The binder covers the C-terminal end of a GIN domain-containing protein from Aeromonas, a surface made of short β-strands and the loops between them. The binder is a 65-residue miniprotein that lays its third strand along an exposed strand edge of the target and sets its helix against the target's final residues. All structures and binding effects described here are computed, and none has been tested by experiment.

Target sequence: MKWMMVVMLMAGLSGCNWLDETRISGAGAVIERQQPLGERVTRVLAGVPATLYLVAGEPRGILIKGQENLLPYLVLTERDDKLEIEVKEGYRLDPTEPLELTITLPELHELALAGIASGELSGFKGDSLVLSVAGVGDLTASGLQMNRLEGNIAGAGSLDLGEGSAKALTLDLAGSGDIQGANLKGEEVEV

Starting binder sequence: DEDDPDTVEIEFEDDDGGRFYAVFSETSDGGINFRLSASAPSSPEAKAALREAFREFLARRRAAR

Here is the predicted structure of the unmutated complex.
């Protein structure tokens, strides 16, 4: 319980990080913005109040769809093989229409969702993939074909691995929520 | 569920009142259906219980094949 008490102290005592942010409510027209995705990117980390759609394929790219007043507060940063999607420091976004990011790339090695981000991914195959939900969102996958697949929940969300195949599957439910799979073909599972 | 040899289900409550649930079953074409649920962060005891349940599932699956 000491760990839980520390978390509650950070959330409840200081007029905390949750209360120090400026809130931006979504307004205006829903618009689309396209931007390129670096050739090296295979890992995506997102902590935005949005739904991410990751699609295996080409051409590489990012399509952002949301209320026009919210888009300037999205910060997309590429560092080596990682794309980080964050809300501009000091702000908290409250969309009133869906905020959606569609990311197309041929290979994915990691998807991590933080905060209230949610995601759907489909059609990825390769050697290894790590899926993590470190917030309160939901992550759903389909059509995965992996040698190694790892699914983690460290917050209060859900992870649905769907149908697919993984020779080795590792599952870690360190928070509250659900991890599930349907008709998953594999040889080894570690919990 | 009820006495289904292809299904292993457990429910575990740790000393702090956290509840953990797991079900594993085999589909007709040899895949695995599973669901793990928790109401609180997993304790070492909950993780051990989940591993044991899954180990039992694998043992039943191997014996049925």
């Amino acid at each position: 319980m000491k760990w839980m008490m520390v978390v509650m102290l950070m959330a409840g005592l200081s007029g905390c990080n949750w209360l120090d942010e400026t809130r931006i409510s979504g307004a205006g027209a829903v618009i689309e913005r396209q931007q390129p995705l670096g050739e090296r990117v295979t890992r995506v980390l997102a902590g935005v109040p949005a739904t991410l759609y990751l699609v295996a394929g080409e051409p590489r790219g990012i399509l952002i769809k949301g209320q026009e007043n919210l888009l300037p507060y999205l910060v997309l940063t590429e560092r080596d093989d990682k794309l980080e999607i964050e809300v501009k420091e000091g702000y908290r976004l409250d969309p009133t229409e869906p905020l959606e990011l569609t990311i197309t790339l041929p290979e994915l090695h990691e998807l991590a969702l933080a905060g209230i981000a949610s995601g759907e991914l489909s059609g990825f195959k390769g050697d290894s993939l790590v899926l993590s939900v470190a917030g309160v969102g939901d992550l759903t996958a389909s059509g995965l074909q992996m040698n190694r697949l790892e699914g983690n929940i460290a917050g209060a969300g859900s992870l649905d691995l769907g149908e697919g195949s993984a020779k080795a599957l590792t599952l870690d439910l360190a928070g509250s929520g659900d991890i599930q799979g349907a008709n998953l073909k594999g040889e080894e599972v570690e919990v | 569920d009820e006495d289904d040899p292809d299904t292993v289900e457990i429910e575990f409550e740790d000393d702090d009142g956290g509840r953990f649930y797991a079900v594993f079953s085999e589909t007709s074409d040899g895949g695995i259906n599973f669901r793990l649920s928790a109401s609180a962060p997993s304790s070492p005891e909950a993780k051990a219980a989940l591993r044991e349940a899954f180990r039992e599932f694998l043992a039943r699956r191997r014996a049925a094949r």

Each step edits the working design, the best so far, and is compared with it.

Step 1 makes two edits in the binder's helix, F54N and L58M. F54 rests against target V189, while L58 has no lasting contact with the target. Predicted affinity rises, and both edits enter the working design. N54 hydrogen-bonds to the backbone of target V189 and touches V191, and M58 lies against target E188. Elsewhere, binder S42 gains a backbone hydrogen bond with target A174, and binder L50 leaves V191. The new polar bond or the longer reach of methionine could each help, but their contributions cannot be separated.

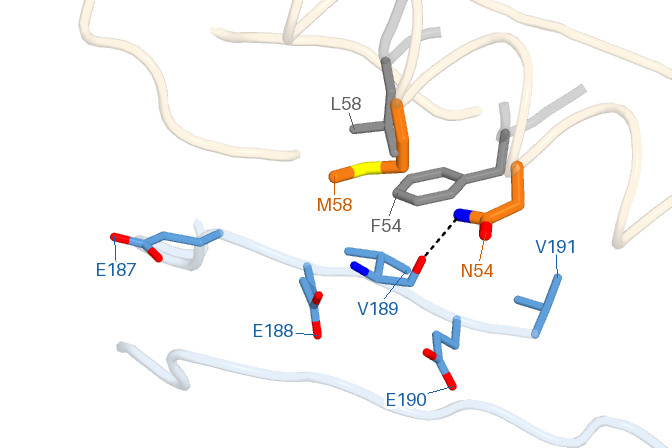
F54N and L58M beside target residues E187 to V191, with old side chains in gray, new ones in orange and the target's residues in blue. The close-ups each come from a single predicted structure, whose polar contacts are dashed; the text goes by what most predictions agree on, which may be fewer bonds.

Step 2 is R61L, further along the helix, where the arginine hydrogen-bonds to the backbone of target G186. The edit is predicted to be damaging and is dropped. L61 makes no steady contact, and although neighboring contacts shift in both directions, the simplest reading is that a shorter, nonpolar side chain cannot replace the bond to this target loop.

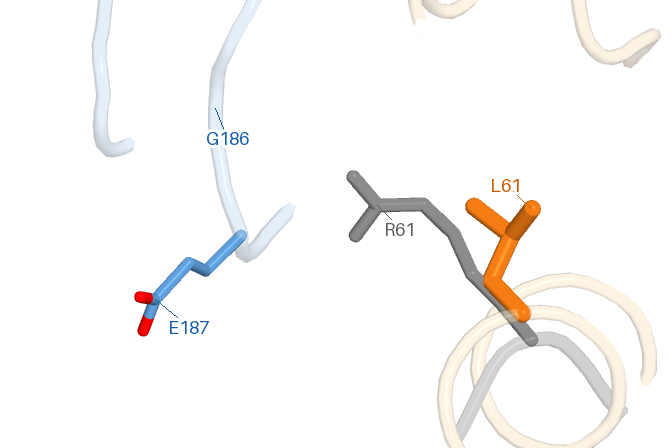
R61L near target G186 and E187.

Step 3 tests P41L in the loop after the binder's third strand, where the proline only grazes target A174 and G175. The modelled interaction gets weaker, so P41 stays. L41 forms a backbone hydrogen bond with target G175, and binder A40 bonds to G175 and S176. However, binder S42 loses its bonds to target L173 and A174, and binder L36 loses contact with target L171. Removing the rigid proline may let the loop rearrange at the expense of more useful contacts.

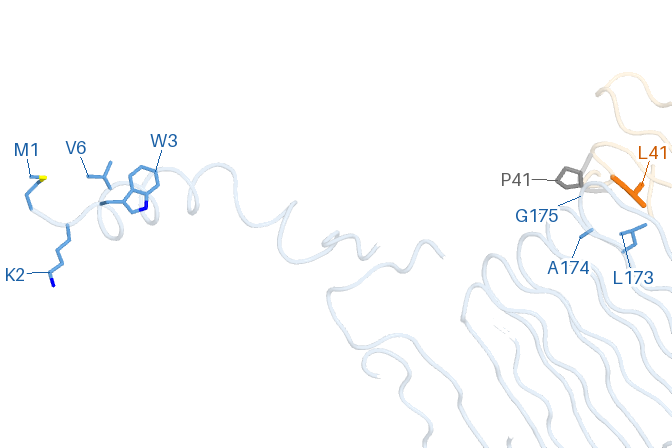
P41L with target L173, A174 and G175, and N-terminal target residues M1, K2, W3 and V6.

Step 4 introduces F34N in the third strand. F34 sits among target L161, L169, L171, I179, Q180, G181 and L184, and its backbone pairs with G181. Predicted binding is far weaker, and the edit is rejected. The model no longer places the binder reliably, so new contacts cannot be described. A small polar amide is probably a poor substitute for an aromatic ring in this largely hydrophobic pocket.

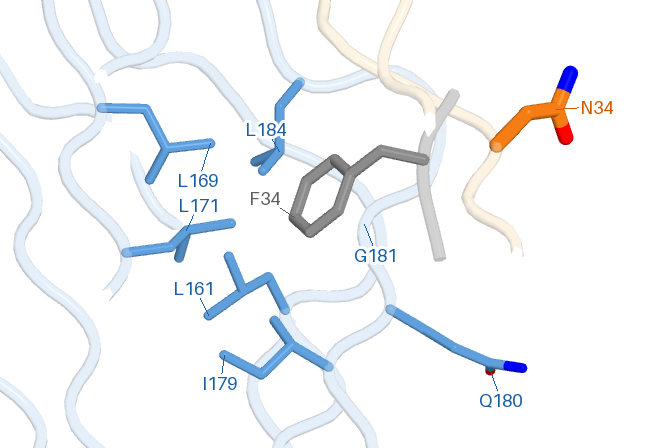
F34N among target L161, L169, L171, I179, Q180, G181 and L184.

Step 5 combines A38Y and S42Y. A38, in the third strand, touches target L173 and pairs with the backbone of G177, while S42, in the following loop, hydrogen-bonds to the backbones of target L173 and A174. The variant underperforms by a wide margin in silico, and neither edit is kept. Its binding position is uncertain. Bulky rings may crowd the target's glycine-rich turn, though either tyrosine could be responsible.

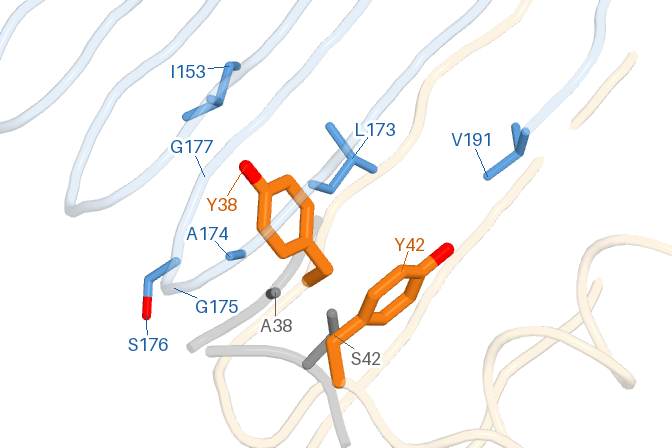
A38Y and S42Y with target I153, residues L173 to G177, and V191.

Step 6 returns to the helix with M58N, replacing the methionine that lies against target E188. The edit is predicted to be advantageous and joins the working design. N58 hydrogen-bonds to the backbone of target V189. An amide can satisfy exposed backbone groups at a strand edge in a way that methionine cannot, which plausibly explains the gain.

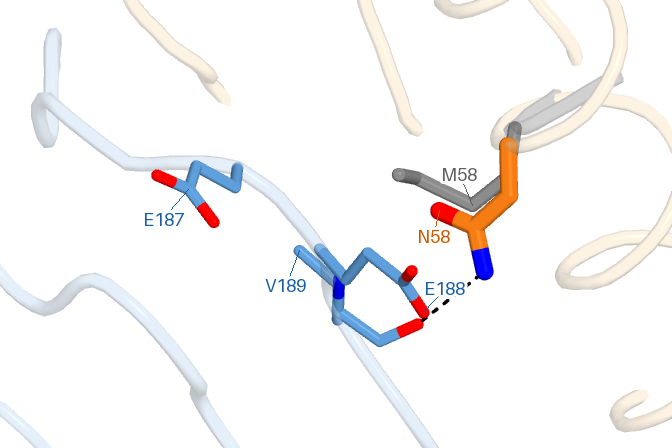
M58N beside target E187, E188 and V189.

Step 7 makes R65Y at the binder's C-terminus, where the arginine only brushes target G186 and E187. Predicted affinity is essentially unchanged, and the working design retains R65. Y65 forms no persistent contact, although binder R51 picks up a hydrogen bond to the backbone of target V191. The chain end seems too peripheral for this exchange to matter.

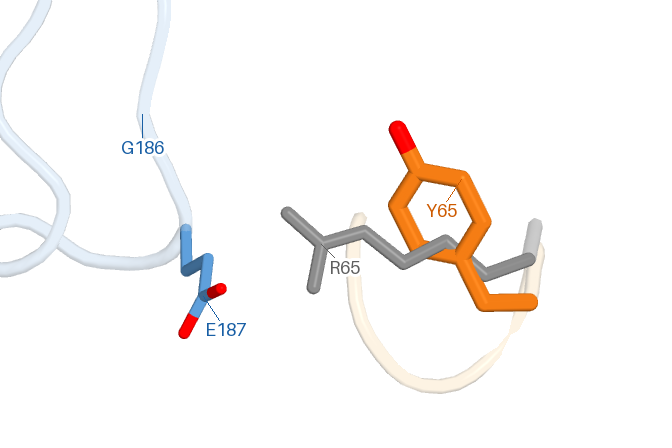
R65Y near target G186 and E187.

Step 8 is S37N in the third strand, where the serine hydrogen-bonds to target D178. The edit is predicted to be tolerated, with no clear gain, and is not adopted. N37 keeps the bond to D178 and adds one to the backbone of target G177, while binder L36 gains contact with target L173. Either small polar residue appears adequate here, and the added contacts bring no evident benefit.

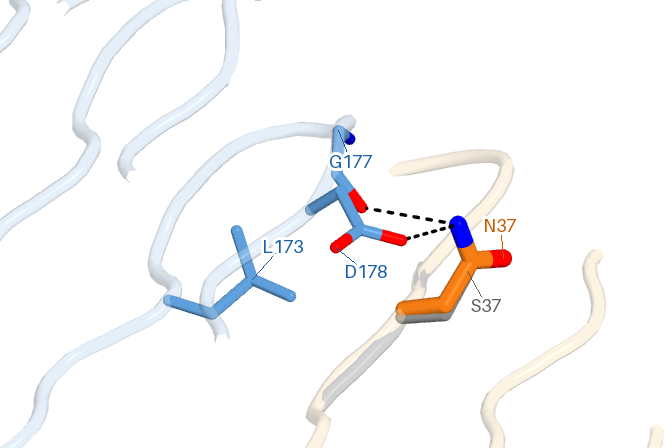
S37N with target L173, G177 and D178.

Step 9 tests L36G in the same strand. The leucine leans on target L171, and its backbone pairs with I179. Predicted affinity falls sharply, and the edit is discarded. No dependable bound arrangement emerges. Glycine removes the hydrophobic side chain and also favors β-structure poorly, so both the packing and the strand itself may suffer.

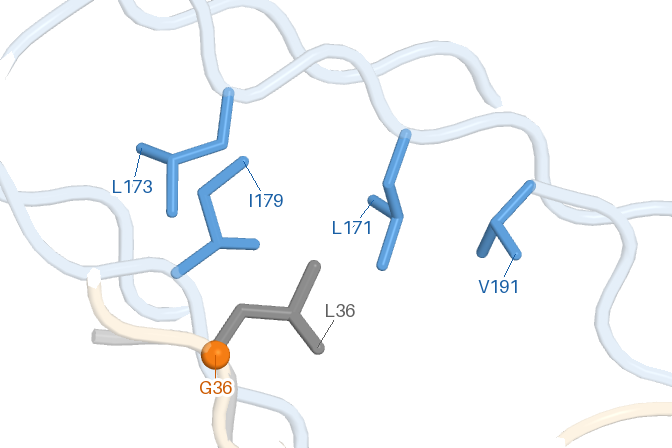
L36G with target L171, L173, I179 and V191.

Step 10 replaces the same leucine, with its contacts to target L171 and I179, through L36K. The modelled interaction gets much weaker, and L36 remains. The binder's placement is again unresolved. Lysine has a long side chain but would bring a charge into nonpolar surroundings, even with target D172 nearby. Together with the glycine result, this suggests that the position needs hydrophobic bulk.

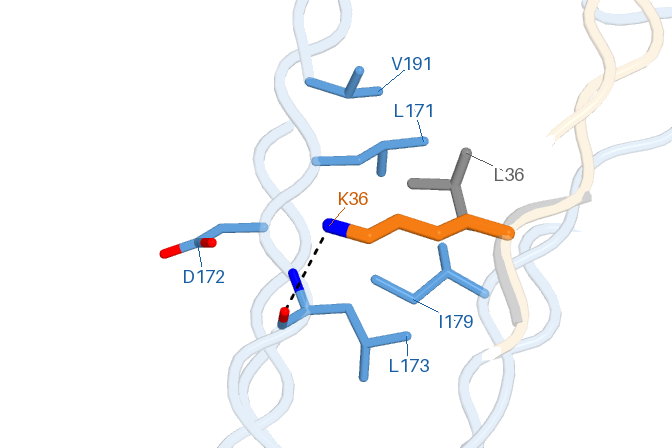
L36K with target L171, D172, L173, I179 and V191.

Step 11 makes D29N in the loop between the binder's second and third strands. D29 hydrogen-bonds to target N183 and forms a salt bridge with K185. Predicted binding is about the same, so the working design is left as it is. N29 only skims those residues, and binder R51 gains a bond to the backbone of target V191. The salt bridge appears dispensable, perhaps because water competes for charges at the rim of an interface.

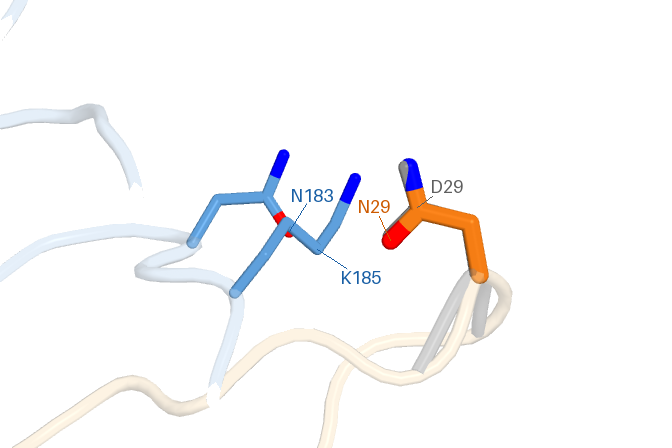
D29N beside target N183 and K185.

Step 12 pairs F24A with D29N. F24, in the binder's second strand, lies against target V189 and V191, and D29 engages target N183 and K185 as before. The pair is predicted to be severely damaging and is not carried forward. A24 has no stable contact with the target, N29 again makes only glancing ones, and binder P41 now touches target G175. Because D29N alone is neutral, the loss most likely comes from F24A. The ring probably covers the target's valines and may also support the binder's own core.

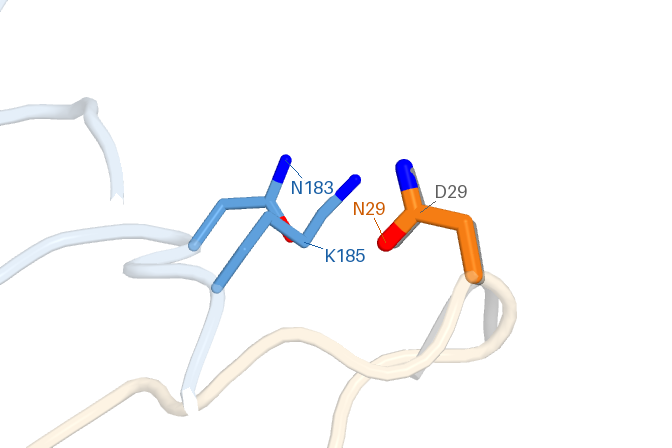
The D29N edit of this pair, with target N183 and K185.

Step 13 introduces N54V in the helix. At this stage N54 hydrogen-bonds to the backbones of target V189 and V191 and also touches V191. The variant outperforms the working design in silico and replaces it. V54 gives up the hydrogen bonds and nestles against both valines. Around it, binder F24 gains target L171, binder L36 gains L173 and binder N58 gains E188, while binder F24 leaves V191 and binder I32 leaves V189. A compact hydrophobic residue seems to suit this spot better than an amide, possibly by letting its neighbors settle more snugly.

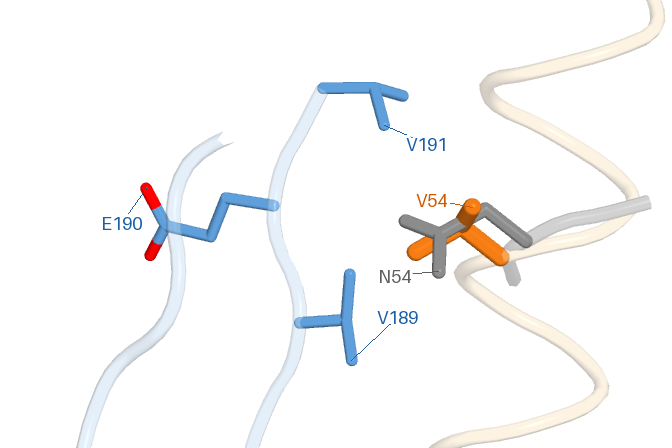
N54V beside target V189, E190 and V191.

Step 14 is L36I in the third strand, where the leucine now contacts target L171 and L173 and still pairs with the backbone of I179. Predicted affinity holds roughly level, and the leucine is retained. I36 reproduces all of these contacts, and binder D29 regains a hydrogen bond to target N183. Unlike glycine or lysine, isoleucine preserves both size and hydrophobicity, which fits the idea that these properties matter more than exact branching.

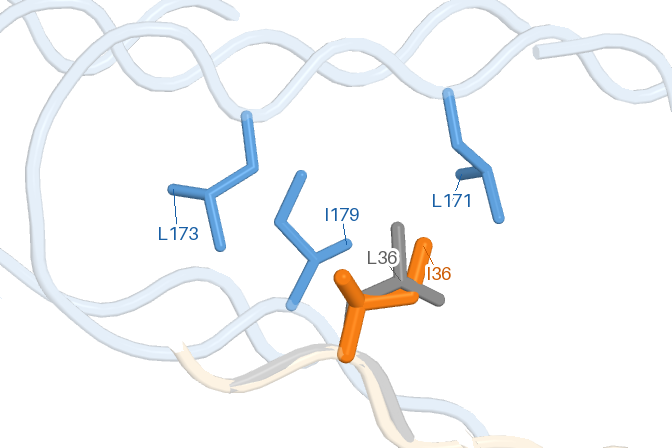
L36I with target L171, L173 and I179.

Step 15 combines L36I with N58M. L36 has the contacts just described, and N58 touches target E188 and hydrogen-bonds to the backbone of V189. The edits are predicted to be tolerated without improvement, and neither is adopted. I36 again mirrors leucine, while M58 trades the hydrogen bond for side-chain contact with target E188 and V189. Binder K47 gains a salt bridge to target D172, binder D29 and R51 gain hydrogen bonds, and binder F24 loses target L171 and V189. Since L36I alone is neutral, methionine appears about as good as asparagine here. The advantage of N58 in step 6 may therefore depend on its surroundings, which then included N54.

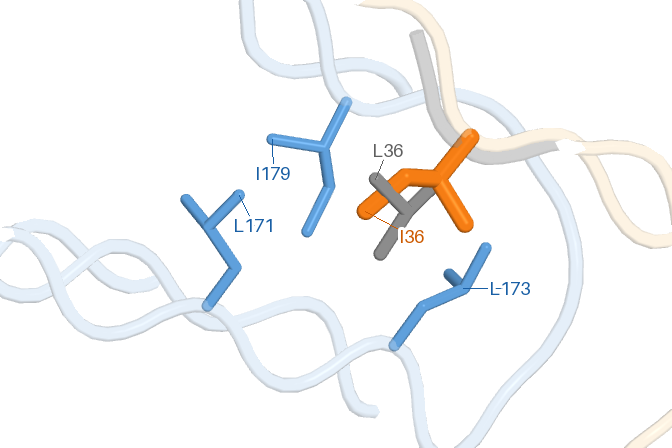
The L36I edit of this pair, with target L171, L173 and I179.

The best design overall is the one from step 13. It differs from the start by F54V and L58N, its predicted binding is far stronger, and its interface is modelled with confidence.

Final binder sequence: DEDDPDTVEIEFEDDDGGRFYAVFSETSDGGINFRLSASAPSSPEAKAALREAVREFNARRRAAR

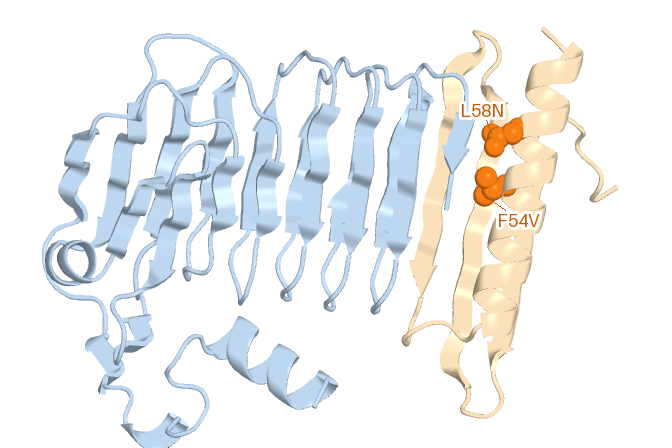
The final complex, with the target in pale blue, the binder in pale orange and the side chains that differ from the start as orange spheres.

For this target, the predictions favor a binder strand that pairs with the backbone from target G177 to L184 and turns hydrophobic side chains toward the target's leucines. Binder F34 fills the pocket around target L161, L169, L171 and I179, and position 36 takes leucine or isoleucine against target L171 and L173. Binder F24 and the compact V54 cover the adjoining nonpolar patch around target V189. Toward the rim, the models favor R61 reaching the backbone of target G186 and accept asparagine or, alongside V54, methionine at binder position 58. Binder positions 29, 37 and 65 accept the substitutions tried. The predictions argue against a polar residue at binder position 34, glycine or lysine at 36, alanine at 24, leucine at 41 or 61, and tyrosines at 38 and 42 together.